A leucine sits at the centre of this site on the target, a bacterial sigma-70 family RNA polymerase sigma factor. Around it lie other nonpolar side chains and several arginines, so a binder meets both greasy and charged surface.

The target sequence is: MLVRRWTPKMTAHAWRLLGEREPARDAVQESWTQALRGLARLKEDRAFAVWILRIVTRQCAAHIKLRQRDRALAEREAREPRETGAGSRAELAPDQARVREALASLPPAQSAAIALFYLQDMTIAEVAVALDVPAGTVKTRLMHAREKLRAFLEGEIDERS

The starting design, a helical minibinder of 87 residues, is: MSEEVKRLKKYLKILKKYRKKLKKGDINLEELFKEINKAKGDEDPLYDRIMIQLEIHSDNKKRLLKAFKKLEKIVKKAIKEAEKKEQ

Co-folded model of the target and the binder:
Amino acid sequence: MLVRRWTPKMTAHAWRLLGEREPARDAVQESWTQALRGLARLKEDRAFAVWILRIVTRQCAAHIKLRQRDRALAEREAREPRETGAGSRAELAPDQARVREALASLPPAQSAAIALFYLQDMTIAEVAVALDVPAGTVKTRLMHAREKLRAFLEGEIDERS
Amino acid sequence: MSEEVKRLKKYLKILKKYRKKLKKGDINLEELFKEINKAKGDEDPLYDRIMIQLEIHSDNKKRLLKAFKKLEKIVKKAIKEAEKKEQ
């Protein structure tokens, strides 16, 4: 019941943070493995959304860290970088891919704050709990994220101005 | 009519409604975002595009109006593509 209802929401969140469907699916799978241990200990369902999306966010951070390590390794060994394997264009229309590309380009903490606040309809207080930071830190992350998103996407509105 | 087409048409209706309110200076952004959120589907990349474009331009009327117009074009195209696939 919970798994079926929440897996799509968790996958959307992971996809926003990772920019790729396969890593997003993996992160959600790993999140459920961790959550089922914790779920048996938690009896309260009202905080479930904040709790489960915190787990997804942490699994996505782990995937981002692994991705960064692989790039650093490839940079040390190689003279020519290979493609990053970001097949986002093949999965989405170009206009939709622009927003997911912008989200994936943010610092992970800022991307997570944007995704939870704007795209998961959380309050500042709920985002603060999910990310384990003060509410003021959430506000600062959102402010910086908005600035970067505007810069990245600015051309879409004024291409011919 | 499929659930995808219904959702896309609802997005277009919401965007047109609030673009008109913006022109009149009578827009309530909280109501706008609430309506969009209520209309969203699971794993809905278009929802992400709509929310982000509107939110990042919500502090400037001229840019927000341009964002509405751009989004309406995107949604209209998506409706045509979705209806074509159902034939």
């Amino acid at each position: 019941m919970l798994v079926r209802r929440w897996t799509p929401k968790m996958t959307a969140h992971a996809w926003r943070l990772l920019g790729e469907r396969e890593p997003a699916r993996d992160a959600v799978q790993e999140s459920w493995t961790q959550a089922l241990r914790g779920l048996a200990r938690l009896k309260e369902d009202r905080a479930f959304a904040v709790w489960i999306l915190r787990i997804v966010t942490r699994q996505c951070a782990a995937h981002i860290k692994l991705r960064q390590r692989d790039r650093a390794l490839a940079e040390r060994e190689a003279r020519e970088p290979r493609e990053t394997g970001a097949g986002s264009r093949a999965e989405l229309a170009p206009d939709q891919a622009r927003v997911r590309e912008a989200l994936a380009s943010l610092p992970p903490a800022q991307s997570a704050a944007i995704a939870l606040f704007y795209l998961q309809d959380m309050t500042i207080a709920e985002v603060a709990v999910a990310l384990d930071v003060p509410a003021g830190t959430v506000k600062t992350r959102l402010m910086h994220a908005r600035e970067k998103l505007r810069a990245f996407l600015e051309g879409e509105i004024d291409e011919r101005s | 009519m499929s659930e995808e087409v219904k959702r896309l048409k609802k997005y277009l209706k919401i965007l047109k409604k609030y673009r008109k309110k913006l022109k009149k200076g009578d827009i309530n952004l909280e109501e706008l975002f609430k309506e969009i959120n209520k209309a969203k589907g699971d794993e809905d990349p278009l929802y992400d595009r709509i929310m982000i474009q509107l939110e990042i331009h919500s502090d400037n009327k001229k840019r927000l109006l341009k964002a509405f117009k751009k989004l309406e074009k995107i949604v209209k195209k998506a409706i045509k593509e979705a209806e074509k696939k159902e034939q």

That central leucine is the target's Leu119, and the binder covers it with Tyr47, Asp48, Met51 and Ile52 of its third helix. Further along the helix, Ile56 meets the target's Leu149, Arg150 and Leu153, while acidic residues in the flanking loops pair with target arginines.

All structures and outcomes here are computed: a prediction of the interface settles each verdict, and nothing is measured. Each mutant of the binder is made from, and compared with, the best design so far, which we call the reference.

N37H/R49Y strengthens predicted binding to the target. In the binder's second helix, Asn37 touches the target's Asp121, and histidine extends the contact to Gln120. In the third helix, Arg49 has a salt bridge to target Glu156 and a hydrogen bond to the backbone of Asp95. Tyrosine gives up both and lies against Asp95, Gln96 and Val99. Binder Tyr47 also gains a hydrogen bond to the backbone of target Leu119. The rings may offer broader packing, but neither mutation can be credited alone. Both pass into the new reference.

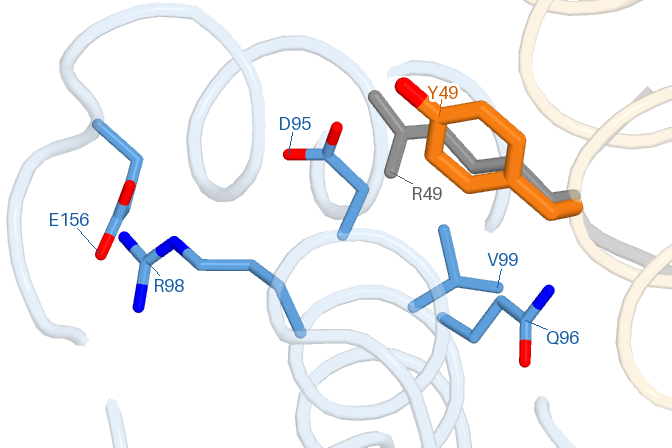
R49Y, with the old side chain in gray, the new one in orange, and target residues including Asp95, Gln96, Val99 and Glu156 in blue. Throughout, dashed lines are the polar contacts of just the one model drawn; some don't hold up in repeat predictions, and the text doesn't count them.

The modeled complex suggests that H57N does not appreciably change binding relative to the reference. Binder His57, near the end of the third helix, has no lasting partner in this reference, and asparagine only grazes the target's Ile157. Little is lost or gained, and histidine stays.

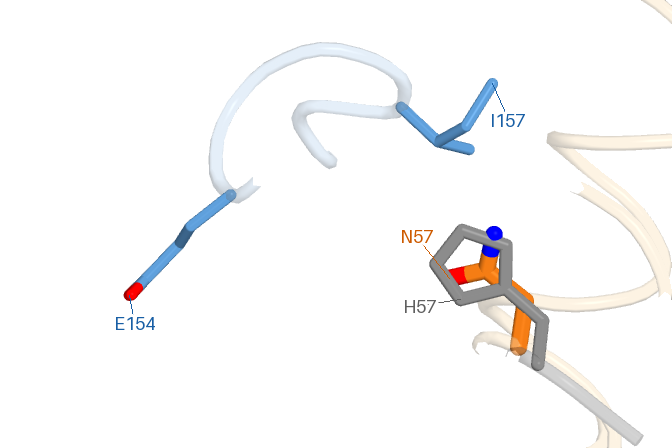
H57N beside the target's Glu154 and Ile157.

As for D42Y/I52P, this mutant is predicted to bind far more loosely. In the reference, binder Asp42 touches the target's Pro8 and pairs with Lys9, while binder Ile52 nestles among target Val99, Leu119 and Leu149. The mutant cannot be placed reliably, so its contacts are unknown. Proline lacks the backbone hydrogen that a helix needs and could distort the main binding helix, though losing the aspartate may matter too. Both mutations are dropped.

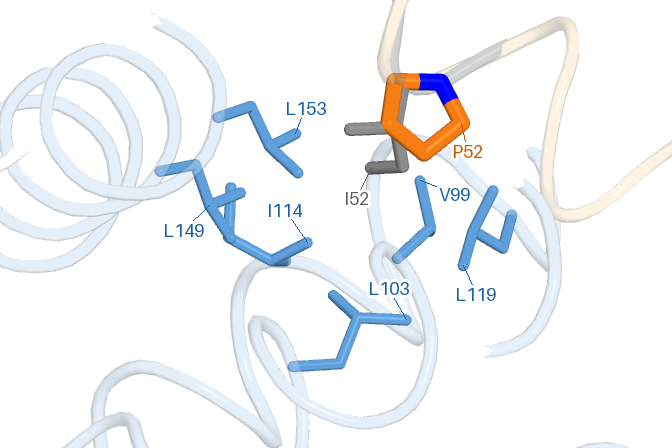
I52P laid onto the reference pose, among target residues including Val99, Leu119 and Leu149.

If D59E is introduced, the computed verdict for binding is essentially no change. Binder Asp59, in the loop after the third helix, forms salt bridges with the target's Arg146 and Arg150. The longer glutamate merely brushes Arg146, while binder Glu55 gains contact with that arginine. Either the exact bridges matter little or the new contact compensates. The reference keeps Asp59.

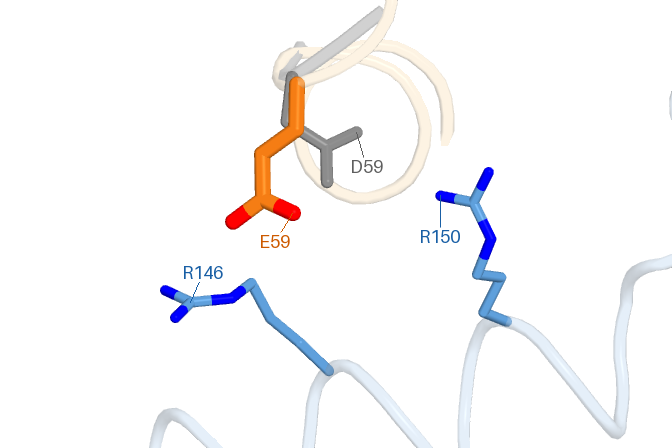
D59E with the target's Arg146 and Arg150.

Bearing D42K/M51A, the binder is expected to hold the target less strongly. Lysine at 42 loses the aspartate's contacts with target Pro8 and Lys9, and alanine at 51 scarcely reaches target Leu119, where methionine rests. Binder Glu43 also leaves target Thr11, and binder Tyr47 loses its hydrogen bond to Leu119. Reversing a charge beside a lysine and uncovering a leucine are both plausible costs, which this pair cannot separate. Neither mutation is kept.

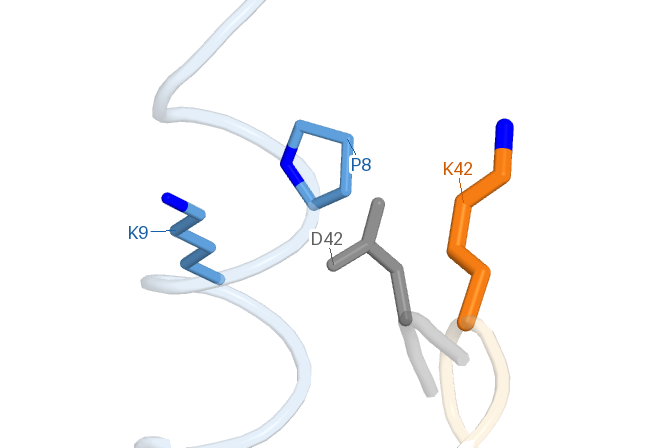
D42K near the target's Pro8 and Lys9.

N60D leaves predicted binding about where it is. This binder loop position makes no consistent contact as either asparagine or aspartate, so the added negative charge apparently finds no partner. The reference stands.

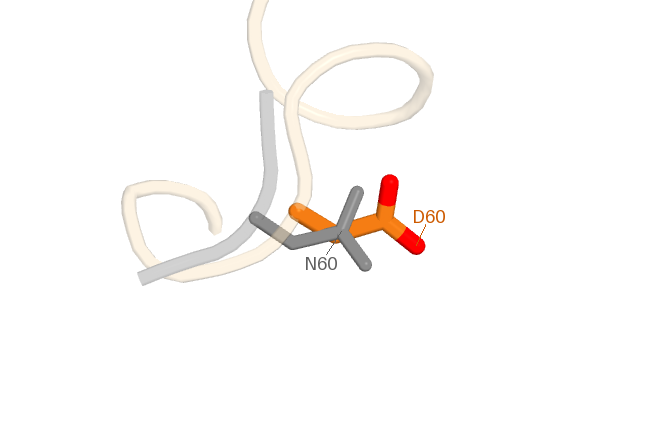
N60D, with no target residue close enough to be drawn.

Modeling suggests that I56S/H57K greatly loosens binding compared with the reference. Binder Ile56 normally lies against the target's Leu149, Arg150 and Leu153, and its backbone accepts a hydrogen bond from Arg150, whereas His57 has no stable contact. No trustworthy arrangement emerges for the mutant. A small polar serine would cover the leucines poorly, and lysine adds positive charge to a helix facing arginines, so either could contribute. Both are discarded.

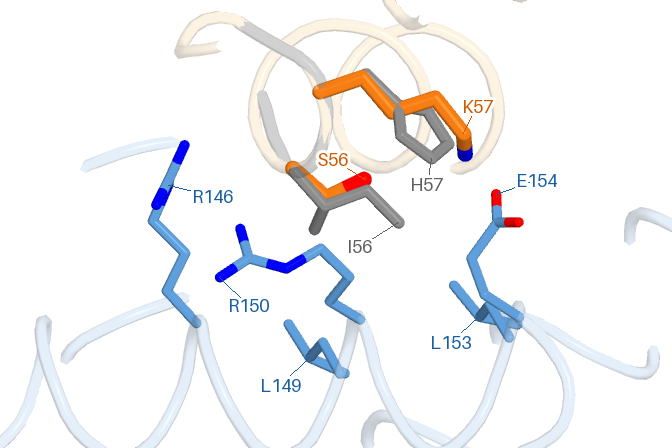
I56S/H57K laid onto the reference pose, with target residues including Leu149, Arg150 and Leu153.

With Q53L, the prediction is a binder that grips the target more tightly. Gln53, in the binder's third helix, makes only glancing contact with the target's Val99 and Leu153. Leucine instead settles against target Ile157. The likely gain comes from exchanging a poorly engaged polar amide for a hydrocarbon that suits its nonpolar neighbour. Leu53 joins the reference.

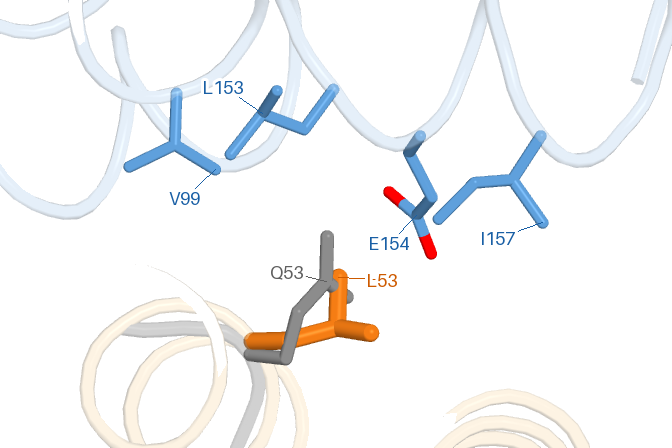
Q53L among the target's Val99, Leu153, Glu154 and Ile157.

If D48N/D59N is introduced, the predicted result is a large impairment of binding. Binder Asp48 forms salt bridges with target Arg16 and Arg100, and binder Asp59 with Arg146 and Arg150. Asn48 still touches Arg16 and hydrogen bonds to it, Asn59 just skims Arg150, and the bridges are gone. Since asparagine is nearly the shape of aspartate, lost charge is the natural explanation, although each position's share is unknown. Both aspartates stay.

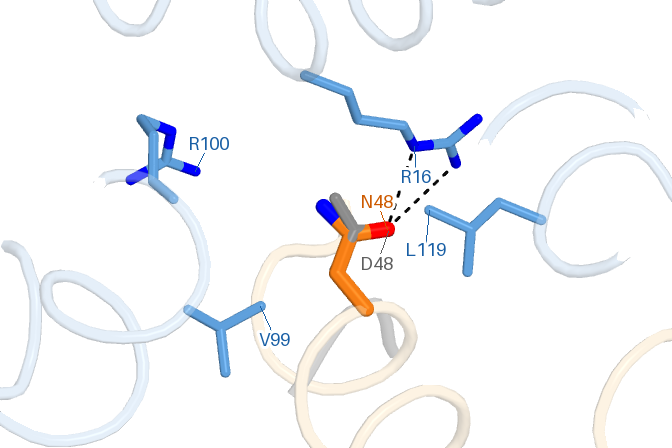
D48N with the target's Arg16, Val99, Arg100 and Leu119.

Carrying M51F, the binder attaches less strongly in the prediction. Met51 touches the target's Leu119, and phenylalanine reaches Tyr118 as well. Binder Glu55 gains a hydrogen bond to target Tyr118 and binder Lys70 a salt bridge to target Glu156, yet binder Tyr47 no longer rests on Leu119. Perhaps the rigid ring displaces its neighbour where flexible methionine fits alongside it. Note that added contacts need not make a better interface. Met51 is retained.

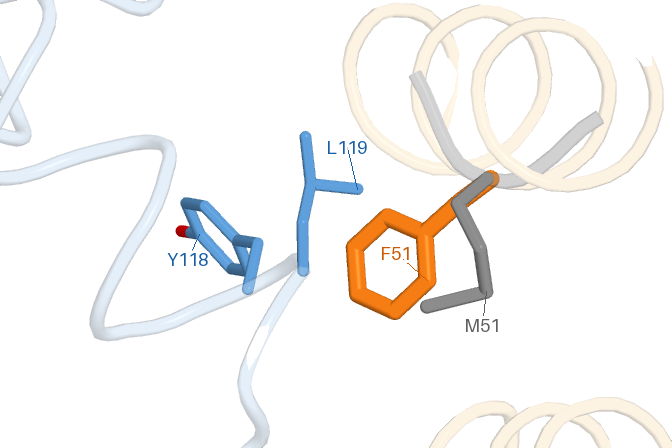
M51F beside the target's Tyr118 and Leu119.

Y49H/I56A weakens computed binding. Histidine at 49 preserves the tyrosine's contacts with target Asp95 and Val99. Alanine at 56 keeps target Leu149 but loses Leu153 and Arg150, including the backbone hydrogen bond. New contacts from binder Ile52 to target Leu103, and from binder Glu55 to target Tyr118 and Arg146, do not make up the difference. The shortened side chain at 56 is the likelier cause, though it is not isolated. The reference is unchanged.

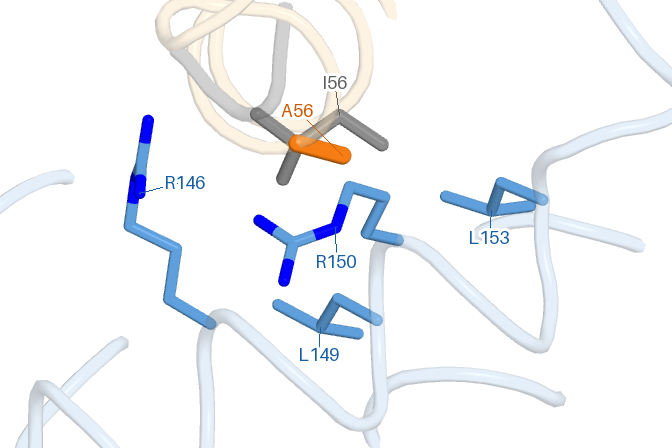
I56A facing the target's Arg146, Leu149, Arg150 and Leu153.

The modeled complex indicates that E55M tightens binding relative to the reference. Glu55, in the binder's third helix, lies against the target's Tyr118 and takes a hydrogen bond from Arg146 through its backbone. Methionine keeps both interactions and also lies along Arg146, while binder Lys70 gains a salt bridge to target Glu156. An arginine has a hydrocarbon stem as well as a charged tip, and beside a tyrosine ring it may be better served by a nonpolar partner. Met55 is carried forward.

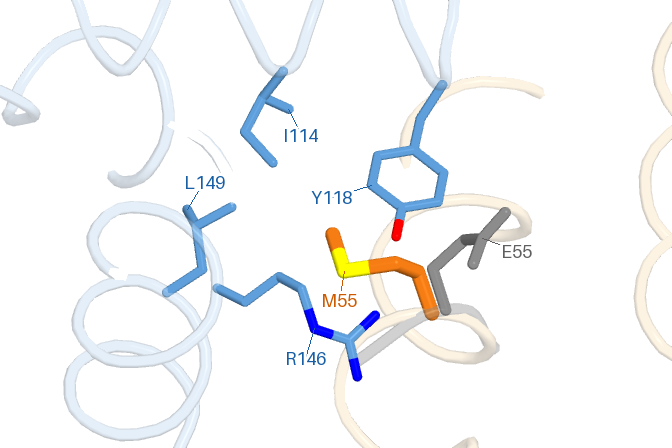
E55M among the target's Ile114, Tyr118, Arg146 and Leu149.

As for I56V, it is predicted to bind much like the reference. Valine, one carbon smaller, still touches the target's Leu149 and Arg150, but loses Leu153 and the backbone hydrogen bond to Arg150. A branched nonpolar side chain seems to be enough here, which fits the poorer showing of the alanine and serine double mutants. Ile56 remains.

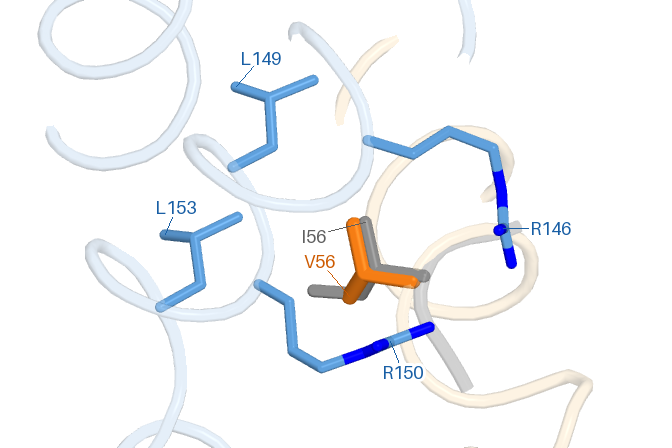
I56V with the target's Arg146, Leu149, Arg150 and Leu153.

If L8Y/I56V is introduced, no real change in binding is expected. Position 8, in the binder's first helix, has no sustained contact with the target before or after. Val56 again misses target Leu153, although this time the hydrogen bond to Arg150 survives. In the binder's fourth helix, Lys70 gains a salt bridge to target Asp95 while Lys66 loses one to target Asp158. Neither mutation is adopted.

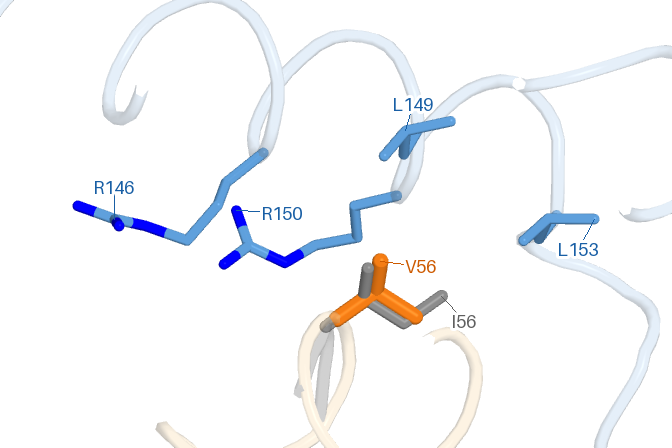
I56V in the L8Y/I56V mutant, near the target's Leu149, Arg150 and Leu153.

Bearing D44S/D48S, the binder has lower predicted affinity. Loop position 44 has no regular target partner in either form. Ser48 hydrogen bonds to the target's Arg16 but lacks the aspartate's salt bridges to Arg16 and Arg100. The preceding binder loop also lets go, with Asp42 leaving target Pro8, and Glu43 leaving Thr11 and Arg21, although binder Tyr49 gains target Gln96. Together with the asparagine mutant, this points to the charge at 48, without testing it alone. The mutant is set aside.

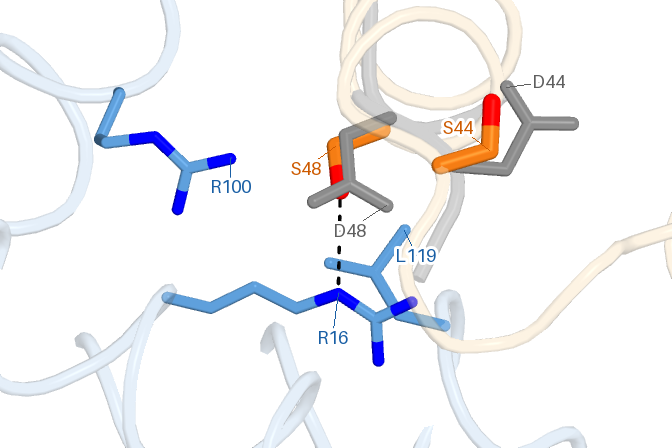
D44S/D48S with the target's Arg16, Arg100 and Leu119.

H57N, made on the present reference, leaves modeled binding essentially unchanged. Binder His57 now rests against the target's Ile157, and asparagine does the same, while binder Tyr49 picks up target Gln96. The contact at 57 apparently does not require a ring. Histidine is kept.

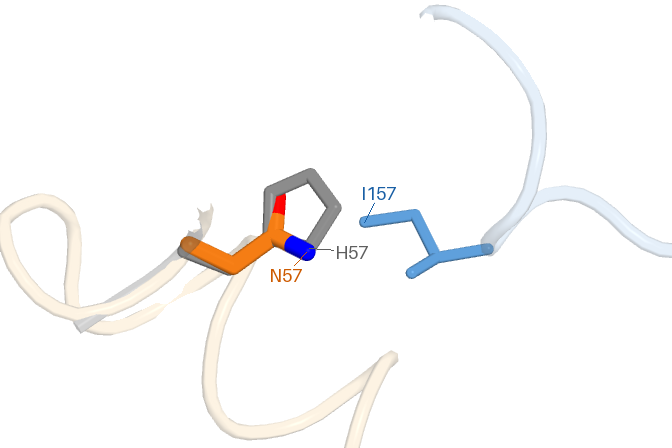
H57N next to the target's Ile157.

The model suggests that D26K makes no clear difference to binding. Neither side chain at this binder loop position engages the target, which probably explains why the charge reversal is tolerated. Binder Glu43 gains a contact with target Ala12 without evident benefit, and the reference stands.

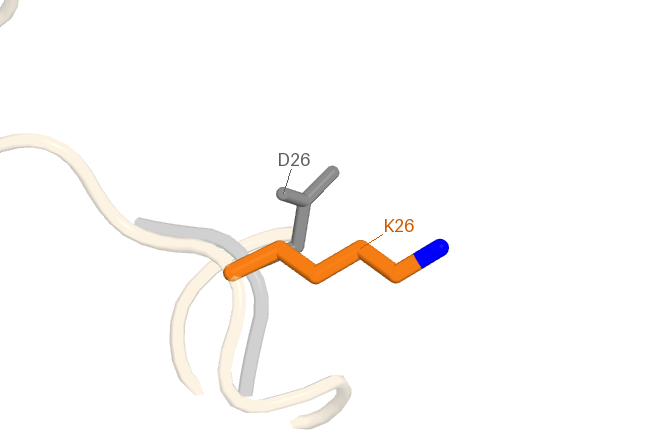
D26K, with no target residue near enough to be shown.

With N28D/I56V, predicted binding is about that of the reference. Binder loop residue 28 has no persistent target contact in either form. Val56 holds the target's Leu149 and Arg150, with the backbone hydrogen bond, and gives up Leu153, while binder Phe33 gains contact with target Tyr118. Valine is again tolerated without advantage, and neither mutation is taken up.

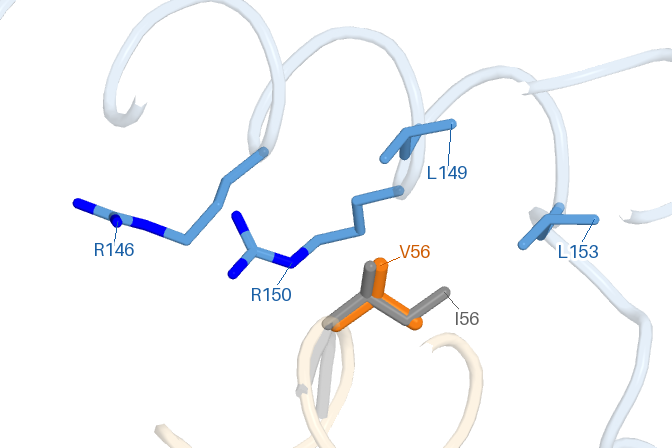
I56V in the N28D/I56V mutant, near the target's Leu149, Arg150 and Leu153.

The best design overall is N37H/R49Y/Q53L/E55M. It is predicted to bind far better than the starting design, and its interface is modeled with confidence.

Its sequence is: MSEEVKRLKKYLKILKKYRKKLKKGDINLEELFKEIHKAKGDEDPLYDYIMILLMIHSDNKKRLLKAFKKLEKIVKKAIKEAEKKEQ

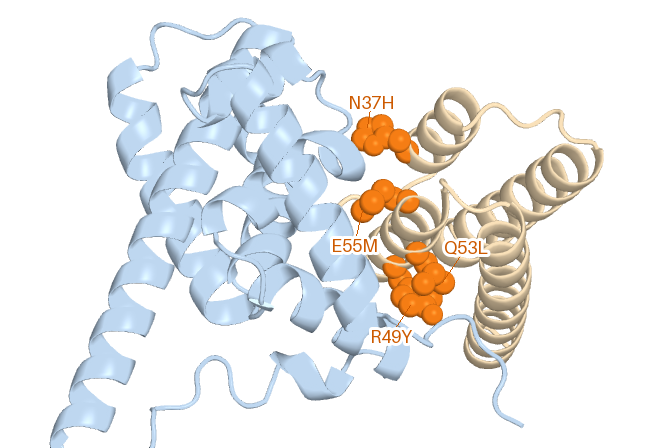
The whole final complex, with the target in pale blue, the binder in pale orange and the side chains that differ from the start as orange spheres.

Against this target, the predictions favor an unbroken helix with a nonpolar face. Binder Tyr47, Met51 and Ile52 cover the target's Leu119, with Ile52 also reaching Val99 and Leu149. Position 56 continues that face toward target Leu149 and Arg150, and accepts isoleucine or valine. The gains traceable to single mutations both widen the face: leucine at 53 against target Ile157, and methionine at 55 against target Tyr118 and Arg146. Histidine at 37 and tyrosine at 49 are favored as a pair, the former beside target Gln120 and Asp121, the latter over Asp95 and Val99.

Around this core, the predictions favor keeping acids opposite the target's basic residues: binder Asp48 at Arg16 and Arg100, Asp42 at Lys9, and aspartate or glutamate at 59 near Arg146 and Arg150. The evidence for needing these charges comes from double mutants. Binder positions 8, 26, 28, 57 and 60 are indifferent to the mutations tried. The predictions argue against phenylalanine at 51 and, with the caution that paired mutations require, against removing those acids, putting proline at 52, or cutting 51 down to alanine or 56 down to alanine or serine.